A binder at this site on the iron-sulfur cluster insertion protein ErpA faces a mixed chemical problem. The surface combines β-strand backbone, whose polar groups need hydrogen-bond partners once water is displaced, with aromatic and aliphatic side chains and with loops rich in glycine, serine and cysteine. All structures and binding effects described here are computed, not measured, and may be mistaken.

Target sequence: MNVVFTESAANQAKVILAGEGDDKLNVRCFIQGGGCSGFQYGFTLDSIKEDDWIFETNGAKLLIDPMSGVYFKDATIDYVNDPLKGSMFIINNPNAKSTCGCGSSAAF

Starting 92-residue minibinder: DRKRNWQQRQFDFDVKNFPSREELFNAALKEIERYLKSEGEDSPEILKDIRRQLKEEFERVYKENPDAPKKIRVFLVKDKKGVWRINVQPVN

The two are predicted to dock like this:
């Protein structure tokens, strides 16, 4: 599995973790299923678990559980800090596509 | 495992799947409200503020992208103080 954890994301992870006061925590990225929006992506703080994939950049660790990891092939975990466009972690997943099969014009 | 003050969600929407901007907005709001309900954070005050933020973000994105983007990414962030923030980004 190939995941890019950018230096920008790693640096922001360090900022968030520095404010927590618990050195066992790392940023965890995960996917939850599905509606017409498709998968939702999540970020939280969590301790390392036995089967985690661990990606390290600049001394910061990104944790991905093995079930979520299947969906992150070739994804980029980035961070954008732009006063005009916002500040957040961003997942760019080249394999993501809409899973909405309804064909309906109605909102979900 | 500690899921503390900070967390973030990203919801991606293909604009072509929705017949109008208003239906896309309503779909995004529904997804966010469903998530907040599942977290027990769906008080009327939170939902009202979330709706306001999402509307402001949609207005900004479409003002900056008059030809409509191919995809809309909606970010829901809970900061260390427990306050929810919405951000929306276009993807062309």
């Amino acid at each position: 599995m190939n995941v890019v954890f950018t230096e920008s994301a790693a640096n922001q992870a360090k900022v968030i973790l520095a404010g927590e006061g618990d050195d066992k925590l790392n940023v965890r990225c995960f996917i939850q299923g599905g509606g017409c929006s498709g998968f939702q992506y999540g970020f939280t703080l969590d301790s390392i678990k036995e089967d985690d994939w661990i990606f390290e950049t600049n001394g910061a660790k990104l944790l991905i559980d093995p079930m979520s990891g299947v969906y992150f092939k070739d994804a980029t975990i980035d961070y954008v800090n732009d006063p005009l466009k916002g500040s957040m972690f961003i997942i760019n997943n080249p394999n993501a596509k809409s899973t909405c099969g309804c064909g309906s014009s109605a909102a979900f | 495992d500690r899921k503390r003050n900070w967390q973030q969600r990203q919801f991606d929407f293909d604009v072509k799947n929705f017949p109008s901007r208003e239906e896309l907005f309503n779909a995004a709001l529904k997804e966010i409200e469903r998530y907040l309900k599942s977290e027990g954070e769906d008080s009327p005050e939170i939902l009202k503020d979330i709706r306001r933020q999402l509307k402001e973000e949609f207005e900004r994105v479409y003002k900056e992208n008059p030809d409509a983007p191919k995809k809309i990414r909606v970010f829901l962030v809970k900061d260390k103080k427990g306050v929810w923030r919405i951000n929306v980004q276009p993807v062309n």

The starting binder pairs its first strand with the target's through Gln8 and Gln10, while its Trp6 lies against target Ile16, Phe43, Thr44, Leu45 and Phe89. Every substitution is in the binder, and each variant is made from and compared with the parent, the best design up to that point.

The first variant, P19H/R73L, replaces a loop proline with no lasting target contact and a second-strand arginine that hydrogen-bonds to target Asn92. It is predicted to be neutral, and the parent is retained. His19 finds no partner, Leu73 rests against target Ile90, and binder Asn17 loses its bond to target Ser98. The nonpolar gain may offset the polar losses.

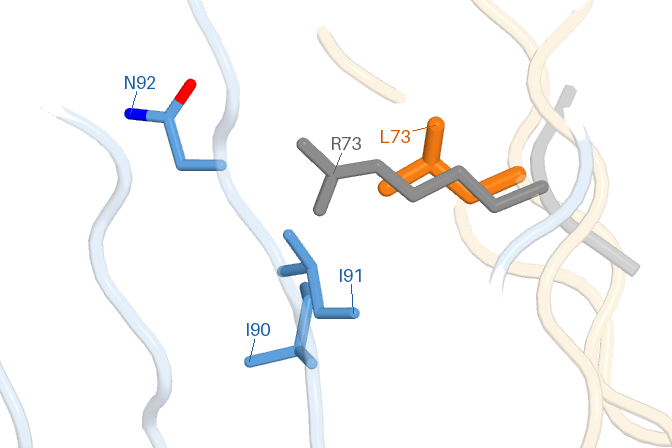
R73L beside target Ile90, Ile91 and Asn92, with the old side chain gray, the new one orange and target residues blue. Throughout, dashed lines are the polar contacts of just the one model drawn; the description keeps to bonds found in a majority of the models.

R60S/R73Q changes the same arginine together with Arg60, a second-helix residue that grazes target Lys85. The variant is a poorer predicted binder. It adopts a different pose, in which Gln73 still bonds to target Asn92 and Ser60 makes no persistent contact. These local contacts do not explain the decline.

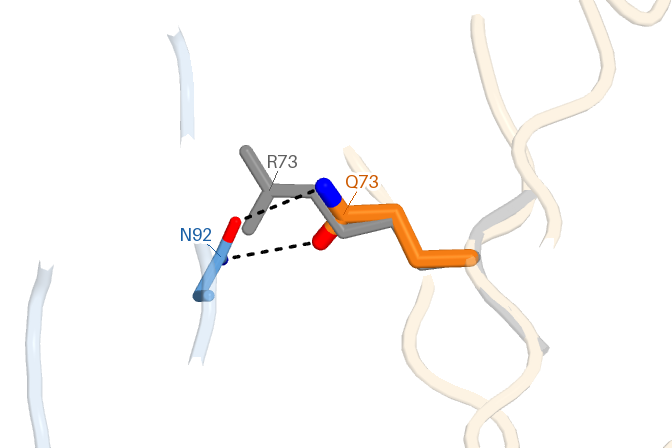
R73Q and target Asn92, with the parent binder overlaid on the variant's pose.

In K3R/N5R, both positions lie in the N-terminal loop, where Lys3 brushes target Leu45 and Asn5 has no regular partner. Predicted binding is essentially unchanged, so neither substitution is kept. Arg5 forms a salt bridge with target Glu20 and leans on Leu25, but Arg3 is unengaged and binder Trp6 loses target Thr44. An exposed ion pair competes with water and may add little net benefit.

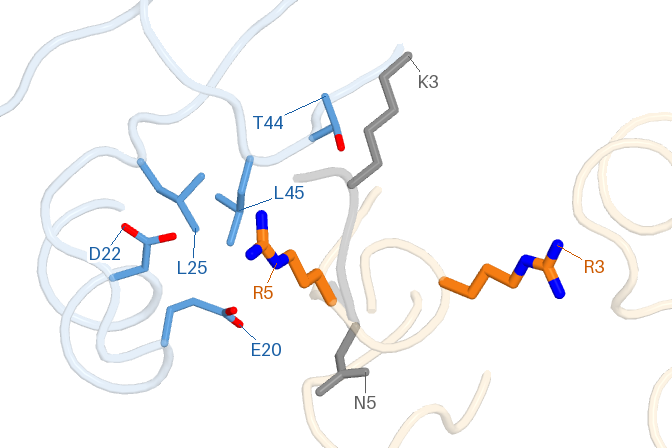
N5R and K3R near target Glu20, Asp22, Leu25, Thr44 and Leu45.

N5R/F11D/E31D alters the unengaged Asn5, the first-strand Phe11 that lies against target Gln40, and the first-helix Glu31 that hydrogen-bonds to target Ser37. The modelled interface improves, and this variant becomes the parent. Arg5 again reaches target Glu20 and Leu25, and Asp11 stays against Gln40. Asp31 nestles against target Gly35 and Cys36, bonding to the backbone of Cys36 and Ser37 and also to Gln40. Its shorter carboxylate arm plausibly fits this loop better, although no substitution is isolated.

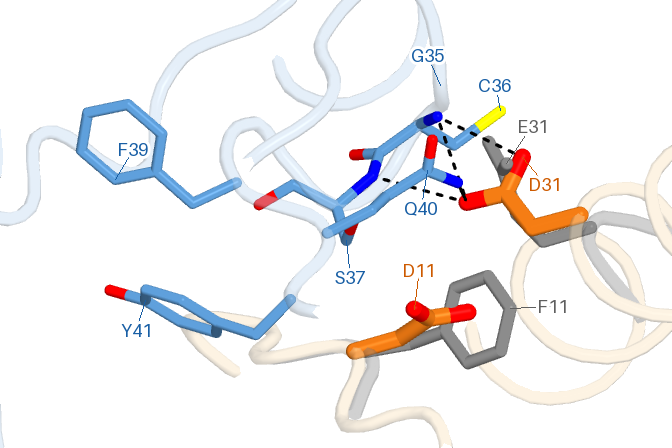
E31D and F11D with target Gly35, Cys36, Ser37, Phe39, Gln40 and Tyr41.

D14E/N17L/P19V covers the end of the first strand and the following loop. Asp14 and Asn17 both hydrogen-bond to target Ser98, whereas Pro19 stays clear of the target. Predicted binding is much weaker, and the variant cannot be placed reliably. Leucine lacks asparagine's bonding amide and glutamate moves the carboxylate outward, so the link to Ser98 may fail. Losing proline could also loosen the loop.

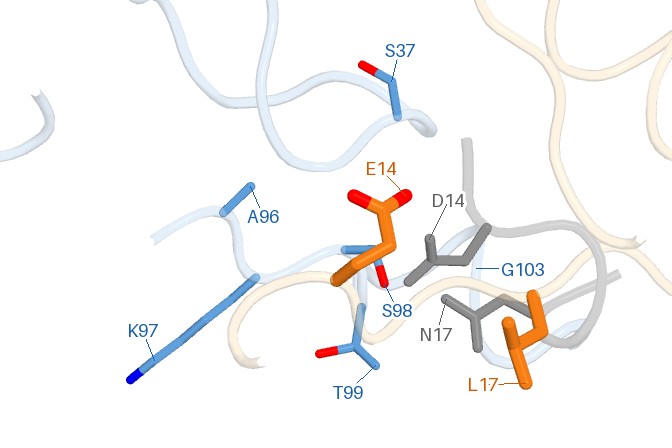
N17L and D14E, superposed on the parent's pose, near target Ser37 and the Ala96 to Thr99 segment.

Q8F/D11N/D31L involves Asp11 beside target Gln40, Asp31 at the target's Cys36 loop, and Gln8, which pairs with target Phe43, lies against Phe43 and Phe89, and bonds to the Phe89 backbone. The combination is predicted to be strongly deleterious, leaving no dependable pose. Neither phenylalanine nor leucine can hydrogen-bond through its side chain, which may leave target backbone groups unsatisfied in two places.

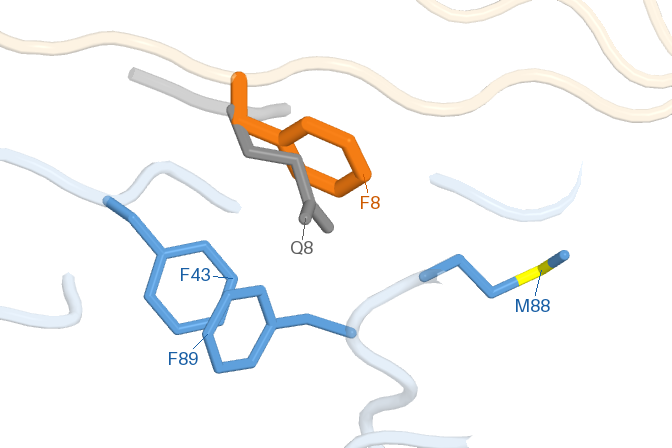
Q8F with target Phe43, Met88 and Phe89.

With F18L/E23R, the residues exchanged are a loop phenylalanine that skims target Cys36 and Cys102 and a first-helix glutamate away from the interface. The result is a poorer predicted binder. Leu18 meets target Ser37, Arg23 remains free, and binder Gln8 gains target Met88. However, binder Phe13 loses target Cys36, and Asp31 loses Gly35 and its bond to the Cys36 backbone. Phe18 may therefore help to position its neighbors.

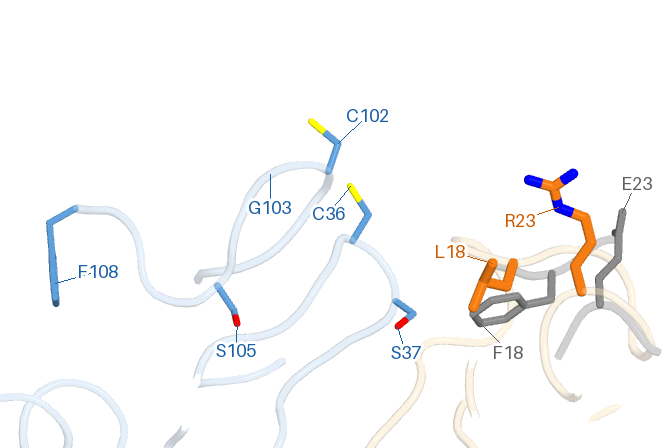
F18L and E23R with target Cys36, Ser37, Cys102, Gly103, Ser105 and Phe108.

Q7V/R9V/E23K combines another replacement of Glu23 with two on the first strand, where Gln7 lightly contacts target Phe43 and Arg9 bonds to target Gln32. The modelled interface deteriorates sharply. Val7 only skims target Phe43 and Thr44, Val9 meets Phe39, and Lys23 has no partner. Binder Trp6 gains a backbone bond to target Thr44, and Gln8 and Val77 gain Met88, while Asp31 loses Gly35. Losing Arg9's long polar reach may matter, but the contacts hardly account for so large a drop.

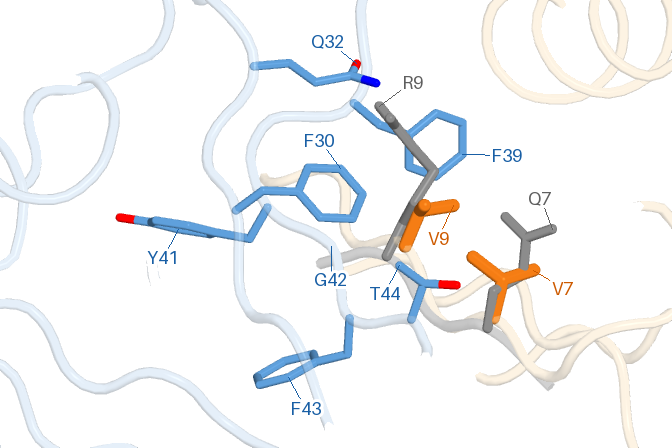
R9V and Q7V facing target Phe30, Gln32, Phe39 and Tyr41 to Thr44.

R5Q/Q7W replaces Arg5, the partner of target Glu20 and Leu25, and Gln7 at the fringe of target Phe43. This variant is a far poorer predicted binder. Gln5 makes no lasting contact, and Trp7 settles on target Thr44, while binder Gln8 gains target Met88 and Arg9 bonds to Gln40. The lost salt bridge may contribute, but its introduction in K3R/N5R brought no net gain, so the bulky indole is also suspect.

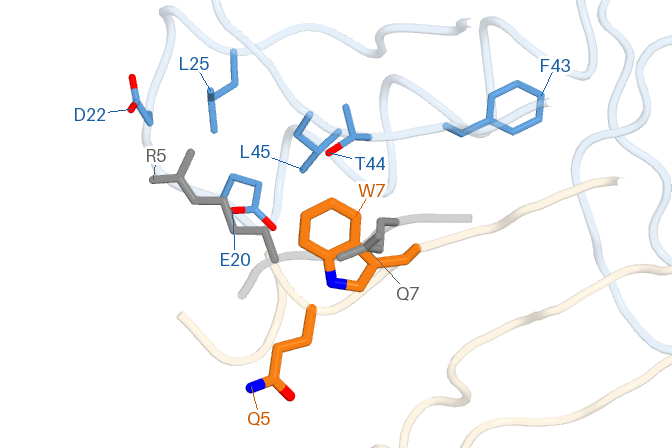
R5Q and Q7W near target Glu20, Asp22, Leu25 and Phe43 to Leu45.

Q8F/Q10L/F18N acts on Phe18 near the target cysteines and on both pairing glutamines. Gln8 bonds to the target backbone at Phe43 and Phe89, and Gln10 does so at Tyr41 and Ile91. Predicted binding becomes much weaker, with no trustworthy binding geometry. Each glutamine appears to bridge two target strands, one through its backbone and one through its side chain, and nonpolar replacements cannot supply the second bond.

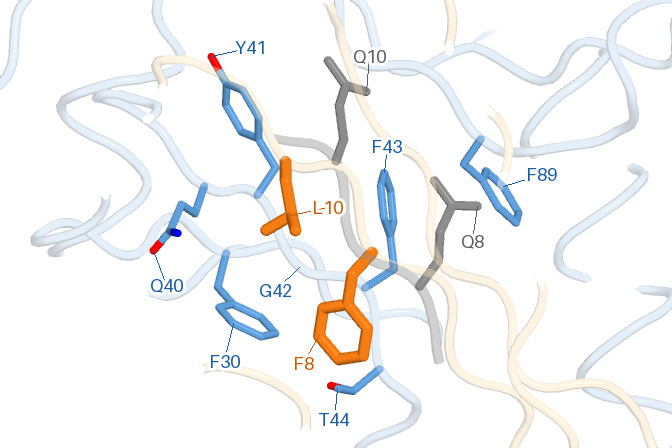
Q8F and Q10L, superposed on the parent's pose, with target Phe30, Gln40 to Thr44 and Phe89.

In Q8E/F75A/Q89I, the bridging Gln8 changes along with second-strand Phe75, which covers target Met88 and Ile90, and third-strand Gln89, which marginally contacts those residues and target Lys85. The set is predicted to be highly deleterious, and the binder's placement is uncertain. Glutamate lacks glutamine's side-chain donor and alanine would uncover a hydrophobic patch, either of which could be responsible.

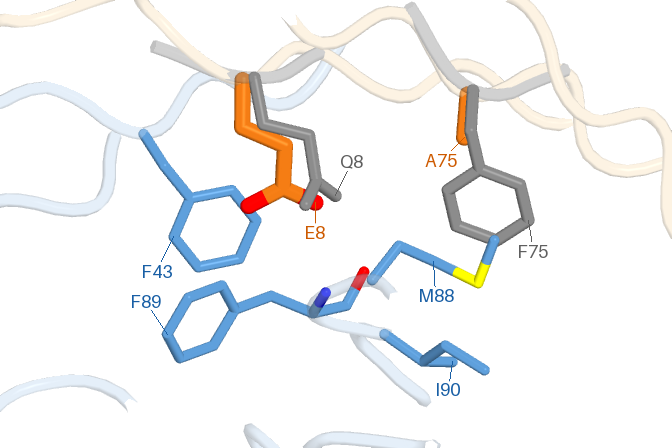
Q8E and F75A, superposed on the parent's pose, with target Phe43, Met88, Phe89 and Ile90.

Q10I/V77I substitutes Gln10, which lies against target Tyr41 and Ile91 and bonds to both backbones, and second-strand Val77, which has no sustained contact. Predicted binding is stronger, and both substitutions are carried forward. Ile10 preserves the pairing with target Tyr41 and contacts Tyr41, Phe43, Ile90 and Ile91, while Ile77 just reaches Met88. Binder Arg34 gains a bond to the target Gly34 backbone and Gln89 gains Lys85, though Arg73 releases Asn92. The side-chain bond at position 10 is thus dispensable, probably because a strand-favoring, β-branched residue suits these nonpolar surroundings.

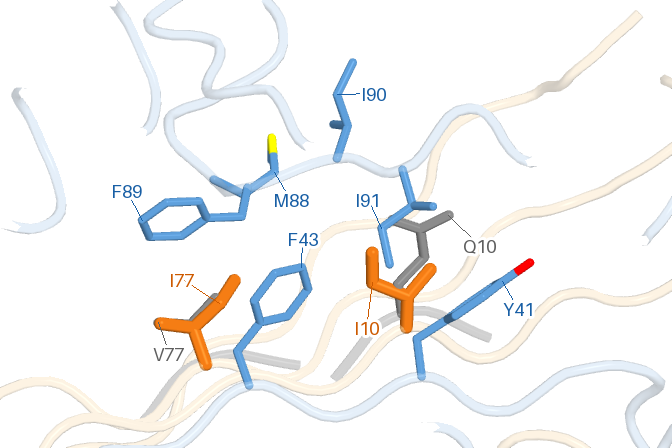
Q10I and V77I with target Tyr41, Phe43 and Met88 to Ile91.

W6L/Q89Y exchanges Trp6, which spans target Ile16, Phe43, Thr44, Leu45 and Phe89, and Gln89, now bonded to the backbone of target Lys85. The modelled interface deteriorates severely, and no credible pose emerges. Leucine is probably too small to cover the indole's patch, although tyrosine may also disturb the contact with Lys85.

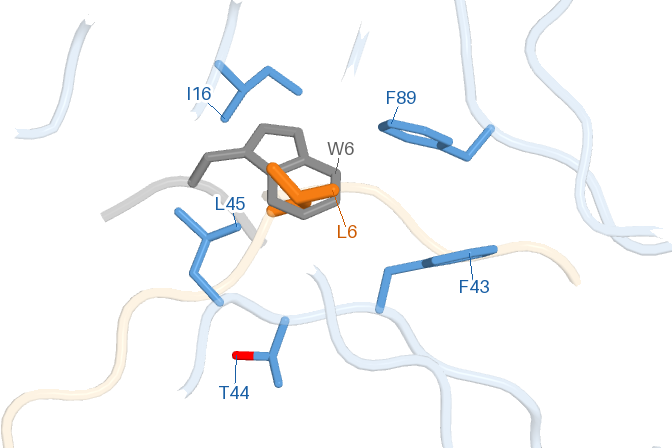
W6L with target Ile16, Phe43, Thr44, Leu45 and Phe89.

F13T/D31G changes two residues that meet target Cys36 and Ser37, Phe13 through its ring and Asp31 through hydrogen bonds. The pair gives a much poorer predicted binder whose position is unresolved. Both replacements remove material from the same target loop, and glycine may additionally destabilize the binder's helix.

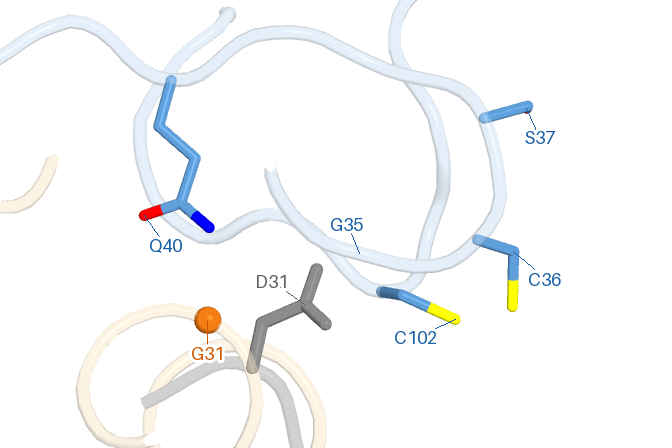
D31G with target Gly35, Cys36, Ser37, Gln40 and Cys102.

D11F/D12V/R73N concerns Asp11, now only loosely touching target Ser37, Phe39 and Gln40; Asp12, paired with the backbone of target Gly38 and Phe39; and Arg73, now bonded to the target Ile91 backbone. The combination is predicted to be beneficial and becomes the parent. The restored Phe11 lies against target Gln40, Val12 keeps the Phe39 pairing and contacts the rings of Phe39 and Tyr41, and Asn73 is unengaged. Binder Arg9 gains target Phe30 and Asp31 bonds to Ser37, while Trp6 loses Thr44 and Ile10 loses Phe43 and Ile90. Valine plausibly suits the aromatic surface better than a carboxylate, though the credit cannot be divided.

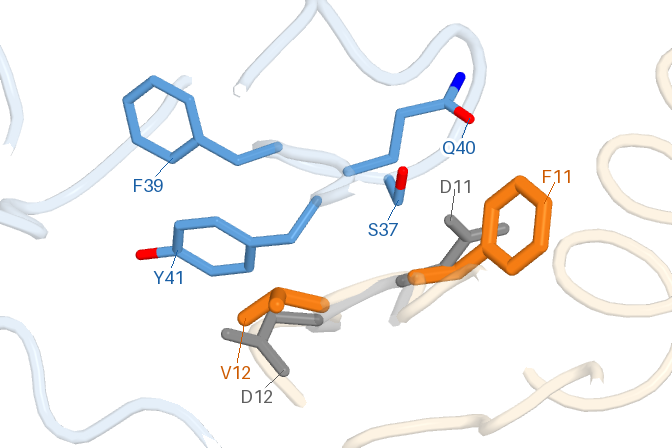
D12V and D11F with target Ser37, Phe39, Gln40 and Tyr41.

R5Y/F13I/N17H replaces Arg5 at target Glu20 and Leu25, Phe13 at Cys36 and Ser37, and Asn17, which now bonds to the target Thr99 backbone and adjoins Gly101. Predicted binding is far weaker. The pose shifts, with Tyr5 on target Phe30, His17 on Cys100, Ile77 on Met88 and Ile13 out of contact. Losing attachments at both ends of the strand may let the binder slide.

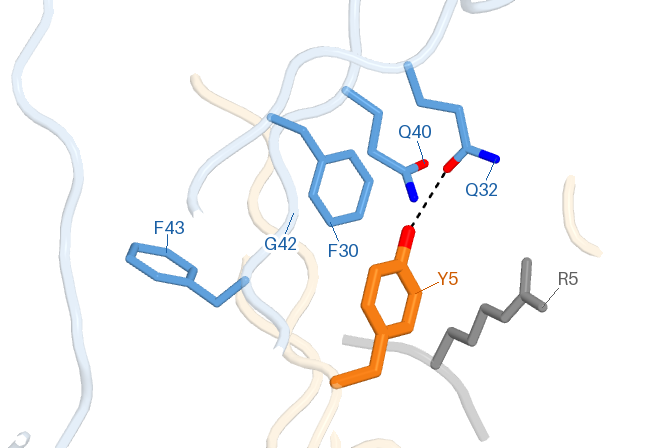
R5Y near target Phe30, Gln32, Gln40, Gly42 and Phe43, with the parent binder overlaid on the variant's pose.

I10L/V12D alters two paired strand residues, Ile10 against target Tyr41 and Ile91, and Val12 against Phe39 and Tyr41. A large deterioration of the modelled interface follows. Leu10 holds target Tyr41 but loses Ile91, and Asp12 gives up its backbone pairing and merely brushes Ser37 and Phe39, although binder Gln8 gains Met88. Since leucine is as nonpolar as isoleucine, shape may matter at position 10, but the charge at position 12 could equally dominate.

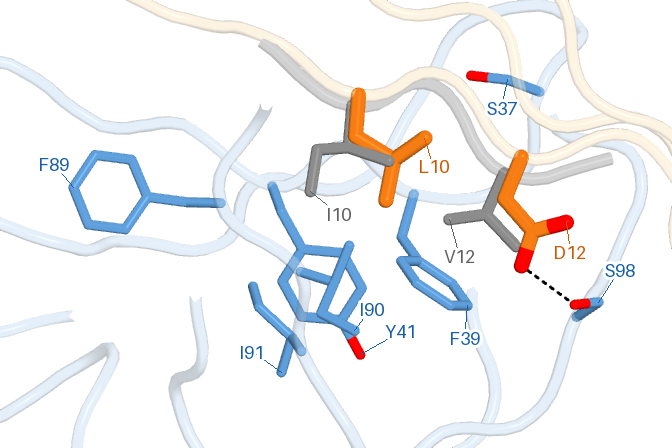
I10L and V12D with target Ser37, Phe39, Tyr41, Phe89 to Ile91 and Ser98.

I10Q/V12D/K80G returns the same Ile10 and Val12 to their starting identities and changes Lys80, a loop residue in glancing contact with target Gly19. This variant is a poorer predicted binder. Gln10 retains target Tyr41 without Ile91, Asp12 again fails to pair, and Gly80 touches nothing consistently. The decline is milder than for I10L/V12D and is consistent with a benefit from the β-branched pair.

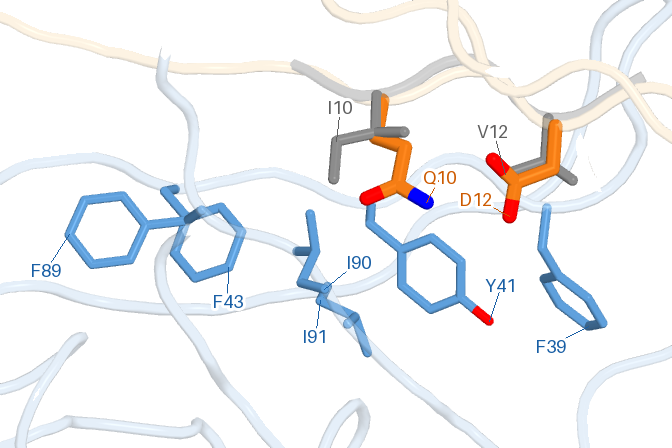
I10Q and V12D with target Phe39, Tyr41, Phe43 and Phe89 to Ile91.

I10K/N87W/Q89E changes Ile10, against target Tyr41 and Ile91, and third-strand Asn87 and Gln89, which both bond to the target Lys85 backbone, with Asn87 also adjoining Met88. The substitutions are predicted to be strongly deleterious, and no reliable complex is obtained. Lysine would bring a charge into a nonpolar site, while loss of both amides may release the third strand.

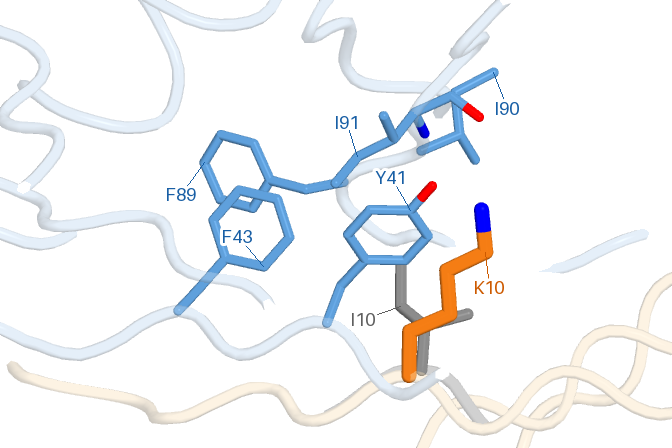
I10K, superposed on the parent's pose, with target Tyr41, Phe43 and Phe89 to Ile91.

The best design overall is the D11F/D12V/R73N variant, which differs from the start by N5R/Q10I/D12V/E31D/R73N/V77I. It is a far better predicted binder than the starting design, and its interface is modelled with confidence.

Final sequence: DRKRRWQQRIFVFDVKNFPSREELFNAALKDIERYLKSEGEDSPEILKDIRRQLKEEFERVYKENPDAPKKINVFLIKDKKGVWRINVQPVN

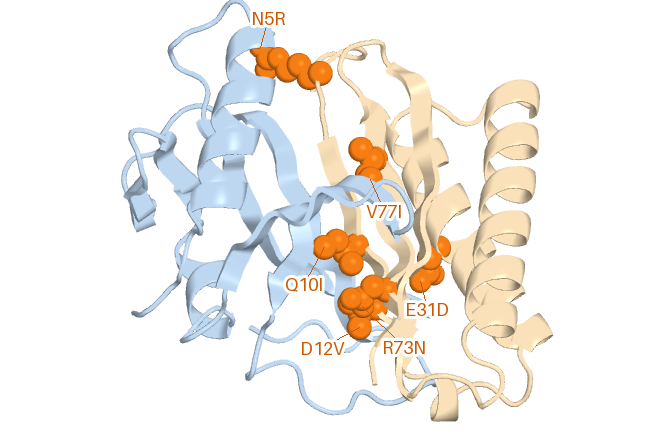
The final complex, with the target pale blue, the binder pale orange and side chains that differ from the start shown as orange spheres.

For this target, the predictions favor a binder strand that pairs through positions 8, 10 and 12 with target Phe43, Tyr41 and Phe39. Glutamine is favored at 8, where it also bonds to the target Phe89 backbone, and β-branched nonpolar residues at 10 and 12. At one end of the strand, a large aromatic at 6 covers the target's Ile16, Leu45 and Phe89 patch, and arginine at 5 meets Glu20. At the other, phenylalanine at 13 and a short carboxylate at 31 engage target Cys36 and Ser37, while Asp14 and Asn17 bond to Thr99. Binder Arg9 reaches target Gln32 and Gln40, Phe75 covers Met88 and Ile90, and amides at 87 and 89 bond to the Lys85 backbone. Position 73 appears not to need a target contact.

The predictions disfavor charge at 10 or 12, smaller residues at 6, 13, 18 or 75, and loss of hydrogen-bonding side chains at 8, 9, 17 or 31. Because every variant carries several substitutions, these preferences are inferences from combinations, and none is established for a single position.